User: The target is the HTH-type transcriptional regulator MgrA from Planctomycetia.

Target sequence: MTFEDSIPMRLRRAYLAIHRVAQAHFASFDVTADQFVLLSLLAEEDGVTQSQLGDRMASDGNTVTAMLKLLEQRDYIRRKRCKIDGRARRVHLTASGRRLSTKLSRSTETLRSSIENAVSPSDRKHFHASLDSIIDVVTPKDNEK

Starting minibinder sequence: MSFEELAEEYRRTGSGALKAELYRRMIARLRRIIAEAENYPPWVVEEARRLLEEAEEEGLDPVLDDFKGLFNVAAVLEEARRQ

The two are predicted to dock like this:
Amino acid sequence: MTFEDSIPMRLRRAYLAIHRVAQAHFASFDVTADQFVLLSLLAEEDGVTQSQLGDRMASDGNTVTAMLKLLEQRDYIRRKRCKIDGRARRVHLTASGRRLSTKLSRSTETLRSSIENAVSPSDRKHFHASLDSIIDVVTPKDNEK
Amino acid sequence: MSFEELAEEYRRTGSGALKAELYRRMIARLRRIIAEAENYPPWVVEEARRLLEEAEEEGLDPVLDDFKGLFNVAAVLEEARRQ
């Protein structure tokens, strides 16, 4: 097996190919591919903390904070202080943000379906499990924090 | 002026002249993608056919945003192919 055929290189090529196309697509809506991911996660579960959002996006806190600032300036999200922990902020979609999220999701339907169909249905469960195993190997153990 | 710049100006003004120019460019590009289908992933050609059909039936406005996205994707793929 060559280095080019290694699992990390195949993952890099697959991700970057998808990311390049997604970034080009979302440019027409004045958002980045990462902003689409952020808005989509909030559309699935509104009112999560910035820390939870960063974890789900697999993105560092500075990057998430910068994106939230830009999206808030465009009135797509709103940050509210958590009543239980006054230092934690929860992130909510605005009505405008939810409308944008719906539009973005609809606009990518053909692309997303094409990607999902690239992996046969019988392989999907194992493919997901394999990706999770790879992530687990390189992720710090939760009980050490 | 780029398609994106014209589309932005159309969004601001509602100009009938800009609408007609955008429509012409959109139809031409969609037909070109379909005619050169071997140069694109099947999903791109599928999307181009869908947008062309909808544009010919309903005009520019309902397809413009989707076309802008496809236009950008096609450009990226064409650039990658030439390298």

Expert: Every effect described here rests on a computer model's assessment of the interface, so structures and outcomes alike are predicted rather than measured.

User: Would the E47Q variant hurt the binder's grip on the target?

Expert: No, predicted binding holds steady. E47, on the binder's third helix, hydrogen-bonds to target T110, and Q47 does the same, so that bond apparently needs no charge. The starting design remains the running best.

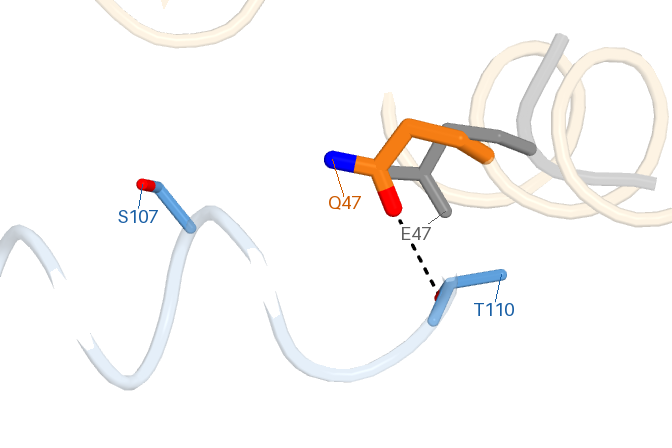
E47Q beside target S107 and T110, with the old side chain gray, the new one orange and target residues blue. Only one of the repeated predictions is pictured each time, with dashes for its possible hydrogen bonds; a bond that most other predictions lack is treated as absent in the text.

User: True or false: D66T makes the design a weaker binder.

Expert: False, it is predicted to bind more strongly. D66, on the fourth helix, only grazes target S107, while T66 grazes both S107 and F29. The contacts explain little, though an uncharged side chain with a methyl group may suit the neighborhood of an aromatic ring better than a carboxylate. D66T joins the running best.

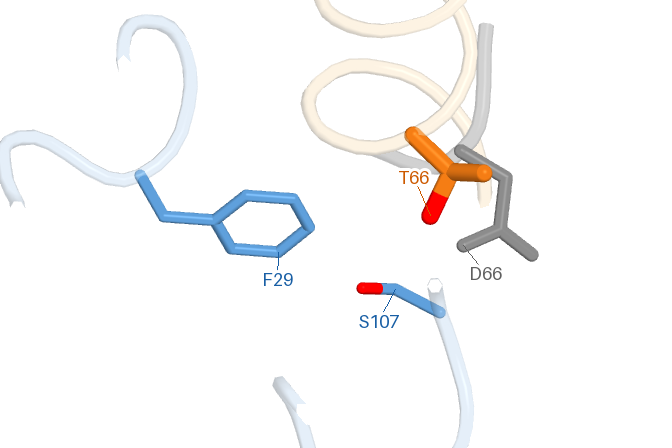
D66T with target F29 and S107.

User: Determine whether binding rises after D65N.

Expert: No, it stays flat in the prediction. On the fourth helix, N65 keeps the backbone hydrogen bond to target S28 and the packing against F29, but loses D65's salt bridge to target K103. That bridge seems dispensable. The running best keeps D65.

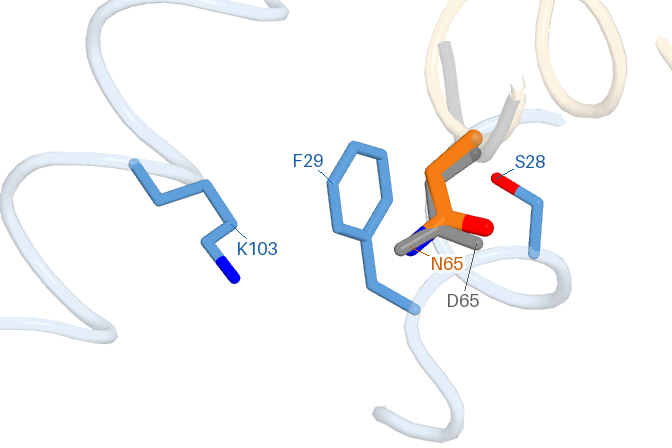
D65N with target S28, F29 and K103.

User: Sort V73L into one of three bins: stronger binder, weaker binder, or no change.

Expert: Weaker binder, by a large predicted margin. V73, on the fourth helix, rests against target V21 and H25, and with leucine the model finds no reliable pose. Both are hydrophobic, so the longer, differently branched leucine probably fails to fit. V73 stays.

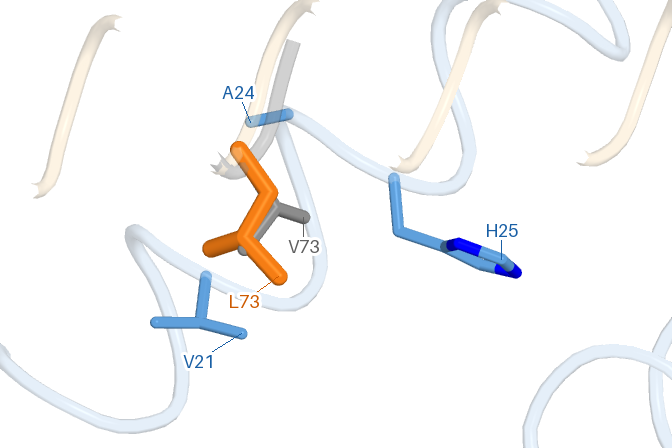
V73L with target V21, A24 and H25.

User: What do E46Q and L70N together do to the strength of the complex?

Expert: They are predicted to weaken it greatly, leaving no trustworthy pose. Before the change, E46 on the third helix lies against target T110, and L70 on the fourth brushes target H25. A polar asparagine might disturb the binder's own packing, but neither substitution is isolated. Both are dropped.

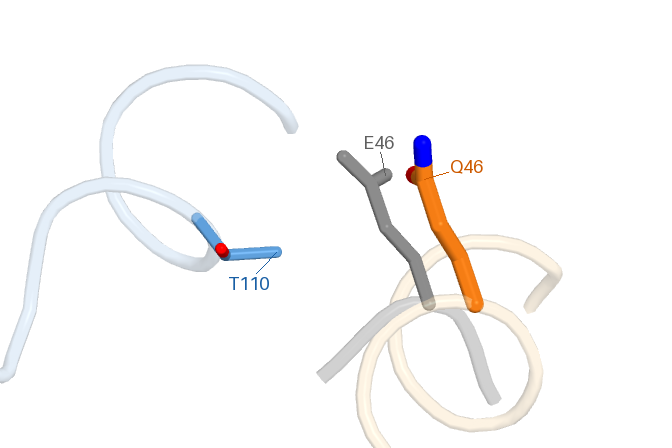
E46Q with target T110.

User: On the running best, which carries T66, is E47Q a neutral change?

Expert: No, here it is predicted to be beneficial. Like E47, Q47 hydrogen-bonds to target T110 and packs against it, but it also bonds to the backbone of target S107. An amide can donate a hydrogen to a backbone carbonyl, which a charged carboxylate cannot. The same substitution is neutral in the first round, so its value seems to depend on the neighboring T66. Q47 is carried forward.

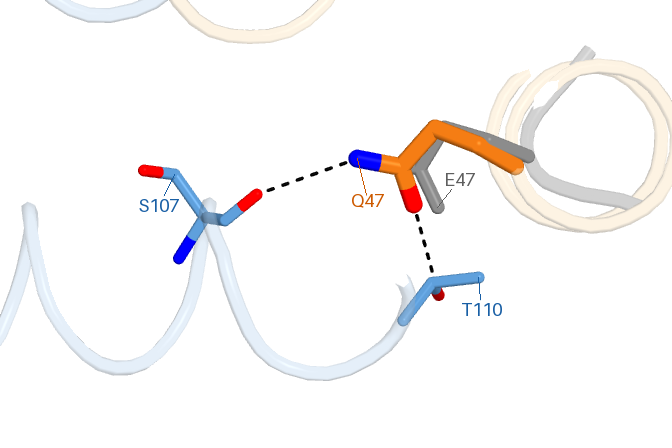
E47Q with target S107 and T110.

User: Would Q47T hurt the binder's grip?

Expert: Yes, it is expected to weaken binding. Q47's hydrogen bonds to target S107 and T110 disappear, leaving only a faint contact with T110. Threonine is polar too, but probably too short to span the gap. Q47 stays.

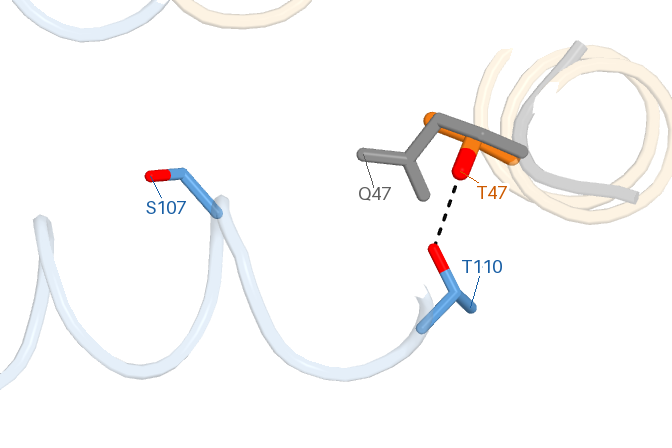
Q47T with target S107 and T110.

User: True or false: G69I makes the design a weaker binder.

Expert: True, it becomes much weaker in the model, with no dependable pose. G69, on the fourth helix, hydrogen-bonds through its backbone to target S28. Having no side chain likely lets the helices come this close, and isoleucine would wedge them apart. G69 is retained.

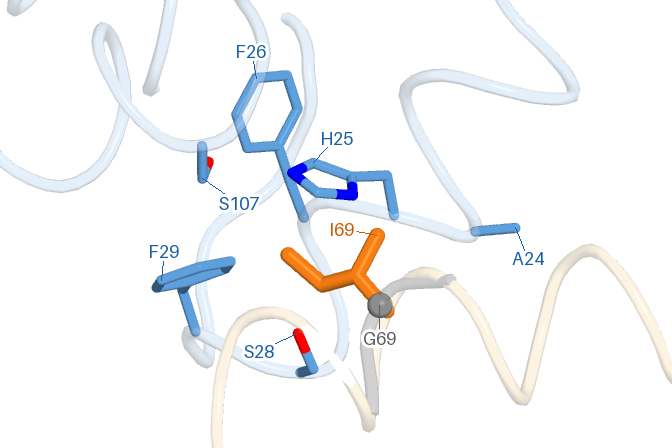
G69I laid onto the earlier design's pose, with target A24, H25, F26, S28, F29 and S107.

User: Determine whether binding rises after A74L and A80E together.

Expert: Yes, predicted binding rises. Both sit on the fourth helix, where neither alanine makes lasting contact with the target. L74 still makes none, while E80 lies against target R20 and forms a salt bridge with it. That charge pairing is a plausible explanation, although this round cannot separate it from an effect of L74 within the binder. Both enter the running best.

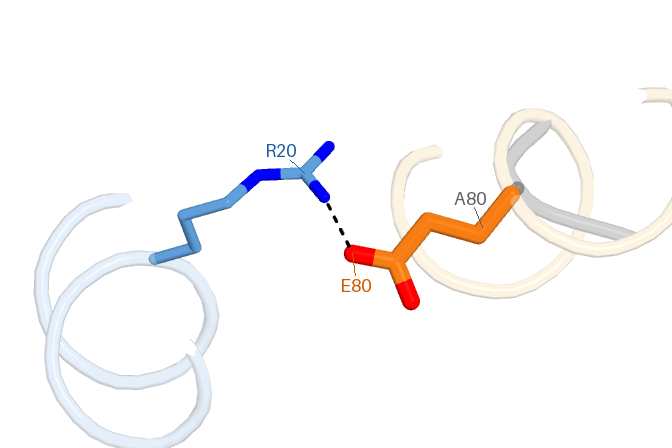
A80E with target R20.

User: Sort the pair E46F and E54M: stronger binder, weaker binder, or no change.

Expert: Weaker binder, according to the prediction. On the third helix, E46 packs against target T110, which F46 hardly reaches. E54 forms a salt bridge with target R106, whereas the uncharged M54 has no stable contact. Either loss could matter, and both glutamates stay.

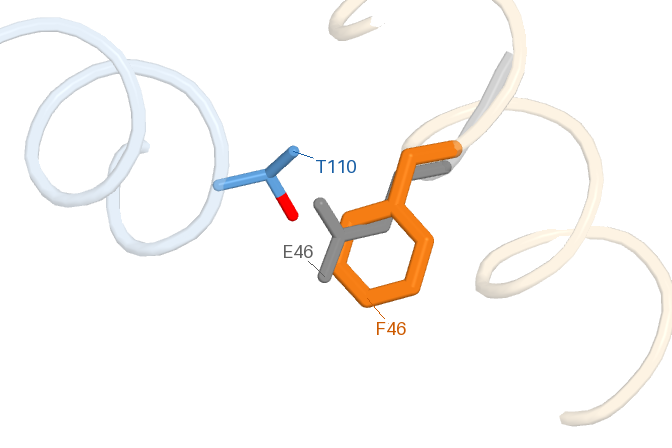
E46F with target T110.

User: What do D65E and K68L do to the strength of the complex?

Expert: Nothing notable is predicted. E65 keeps the backbone bond to target S28, the packing on F29 and the salt bridge to K103, though it no longer packs against that lysine. Binder position 68, also on the fourth helix, just skims target S28 as either lysine or leucine. The running best is unchanged.

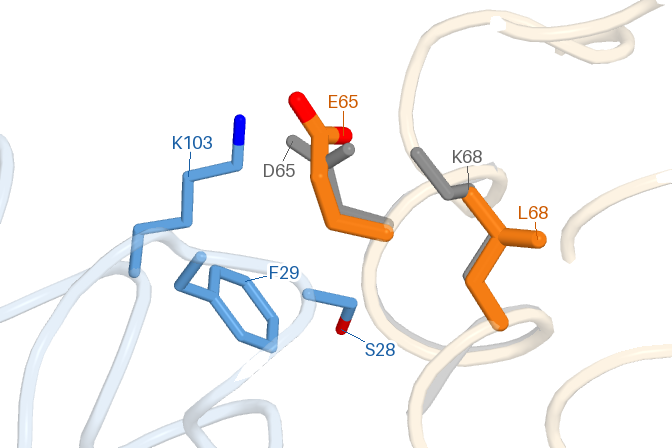
D65E and K68L with target S28, F29 and K103.

User: Is the combination of A20E and A37G neutral as far as binding goes?

Expert: Yes, neutral in the model. Binder position 20 is on the second helix and 37 is in a loop. Neither has a persistent contact with the target before or after, which fits the outcome. Neither substitution is kept.

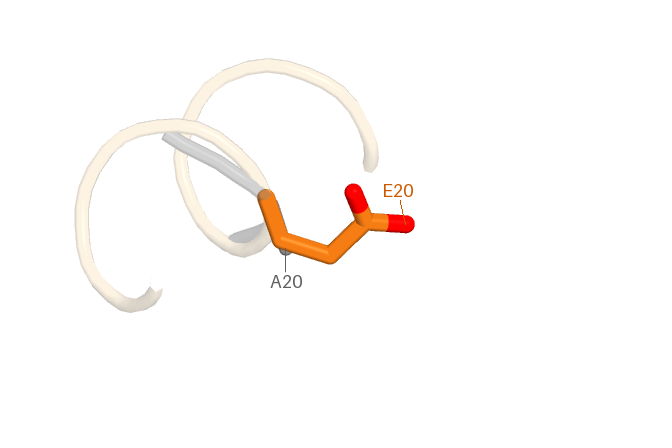
A20E, with no target residue near enough to be drawn.

User: Would D65E alone hurt the binder's grip?

Expert: No, binding is expected to hold steady. E65 again gives up packing against target K103 while preserving the salt bridge and the contacts with target S28 and F29. The length of this acidic side chain seems to matter little. D65 remains in the running best.

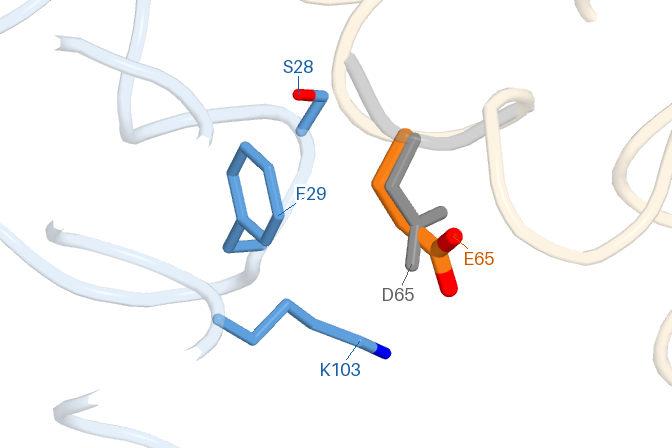
D65E with target S28, F29 and K103.

User: True or false: D65K, K68L and F71L together make a weaker binder.

Expert: False, the predicted binding is stronger. K65 loses the salt bridge and packing with target K103 but holds on to target S28 and F29. L68 skims S28 as K68 does, and position 71, on the same helix, has no regular target contact as either residue. The contacts don't explain the gain, and no single substitution can be credited, but an acid at 65 again looks unnecessary. All three are carried forward.

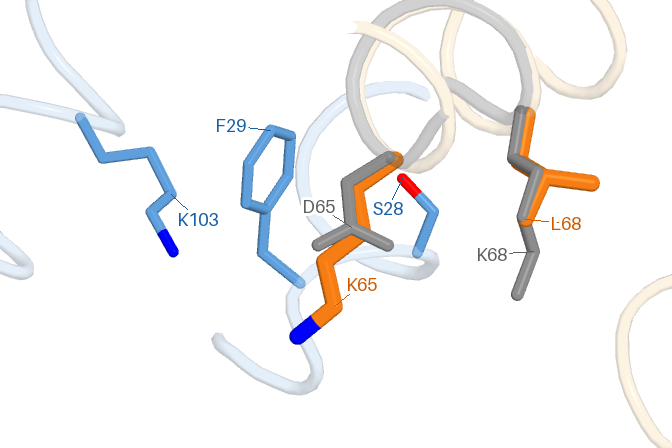
D65K and K68L with target S28, F29 and K103.

User: Determine whether binding rises after W43H, Q47H and K65S.

Expert: No, it falls sharply in the prediction, and no convincing pose remains. In the running best, W43 on the third helix covers target V21, L111 and S114, Q47 bonds to target S107 and T110, and K65 meets target S28 and F29. A smaller, more polar histidine would plausibly cover W43's largely hydrophobic patch poorly, but any of the substitutions could contribute. None is kept.

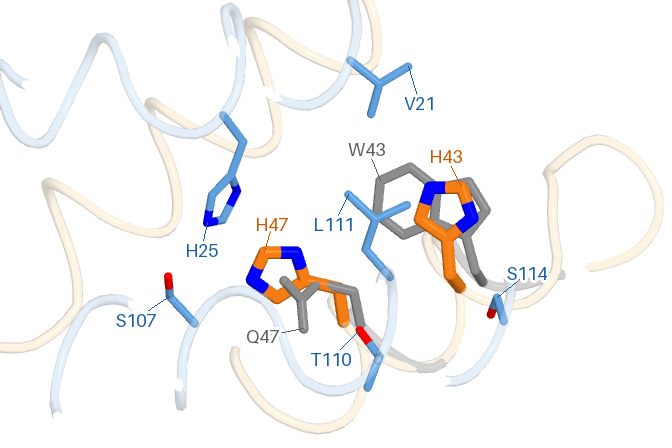
W43H and Q47H with target V21, H25, S107, T110, L111 and S114.

User: Sort G69Q: stronger binder, weaker binder, or no change.

Expert: Much weaker binder, as modelled. In place of G69's close backbone bond to target S28, there is no credible pose at all. Polar glutamine fares like hydrophobic isoleucine, which suggests that the problem is space. G69 stays.

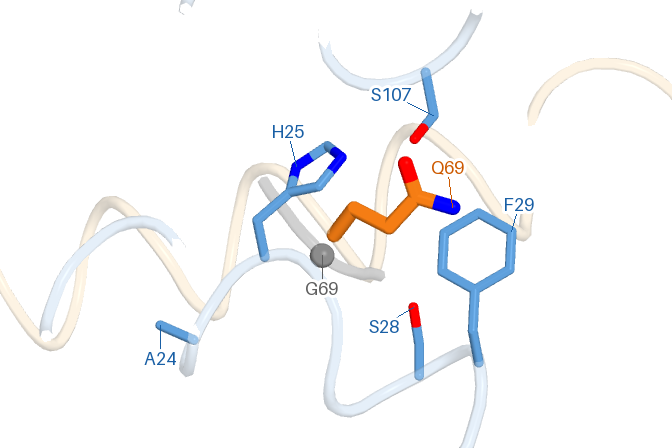
G69Q with target A24, H25, S28, F29 and S107.

User: What do Q47E and T66D do to the strength of the complex?

Expert: They weaken it greatly in the prediction. E47 still hydrogen-bonds to target T110 but loses the packing there and the bond to the backbone of target S107. T66 packs against S107, whereas D66 only brushes it and target F29. Binder R50 also loses its salt bridge to target E109. Restoring both starting acids undoes earlier gains, which suggests that this area prefers uncharged partners. The running best keeps Q47 and T66.

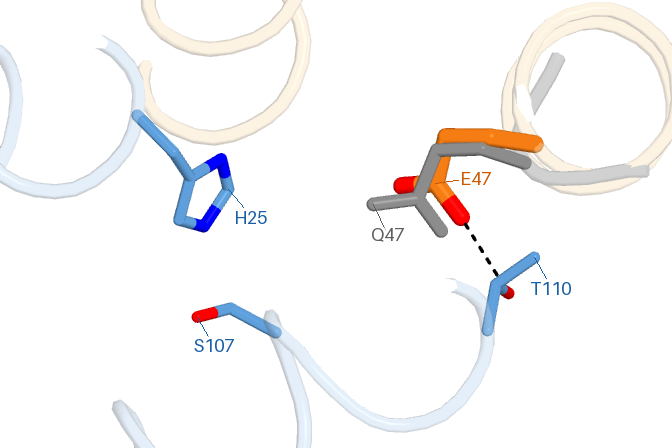
Q47E with target H25, S107 and T110.

User: Which design is best overall, and what does this target want from a binder?

Expert: The best carries E47Q, D65K, D66T, K68L, F71L, A74L and A80E, and is predicted to bind far better than the start, with a confidently modelled interface.

Final sequence: MSFEELAEEYRRTGSGALKAELYRRMIARLRRIIAEAENYPPWVVEQARRLLEEAEEEGLDPVLKTFLGLLNVLAVLEEERRQ

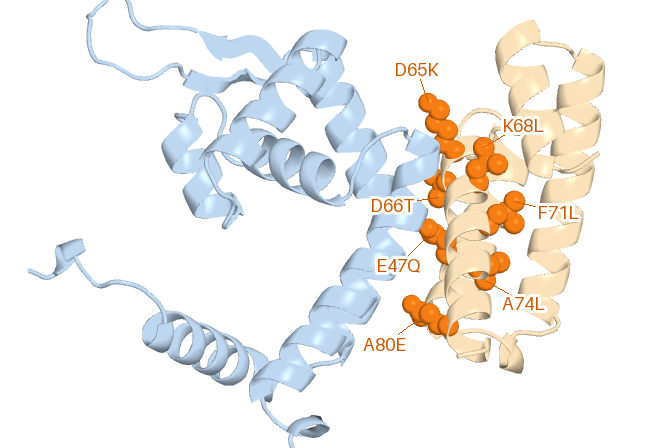
The whole final complex, with the target pale blue, the binder pale orange and side chains that differ from the start as orange spheres.

The predictions favor a close fit by the binder's third and fourth helices. On the fourth, that means G69 at target S28 and a compact V73 against target V21, A24 and H25. Binder N72 bonds to the backbone of target A24 and V76 lies against target R20, though neither is varied. On the third, the large aromatic W43 covers target V21, L111 and S114, and E46 rests on target T110, although neither is tested alone.

Near target S107 and T110, the model prefers uncharged polar side chains: a long amide at binder position 47 and threonine at 66. Charge appears to belong where binder E54 and E80 meet target R106 and R20, and binder R50 meets target E109, though no round isolates these bridges. Binder position 65 tolerates acidic, neutral and basic residues.

The predictions argue against bulk at binder position 69, leucine at 73, a short side chain at 47, and acids at both 47 and 66.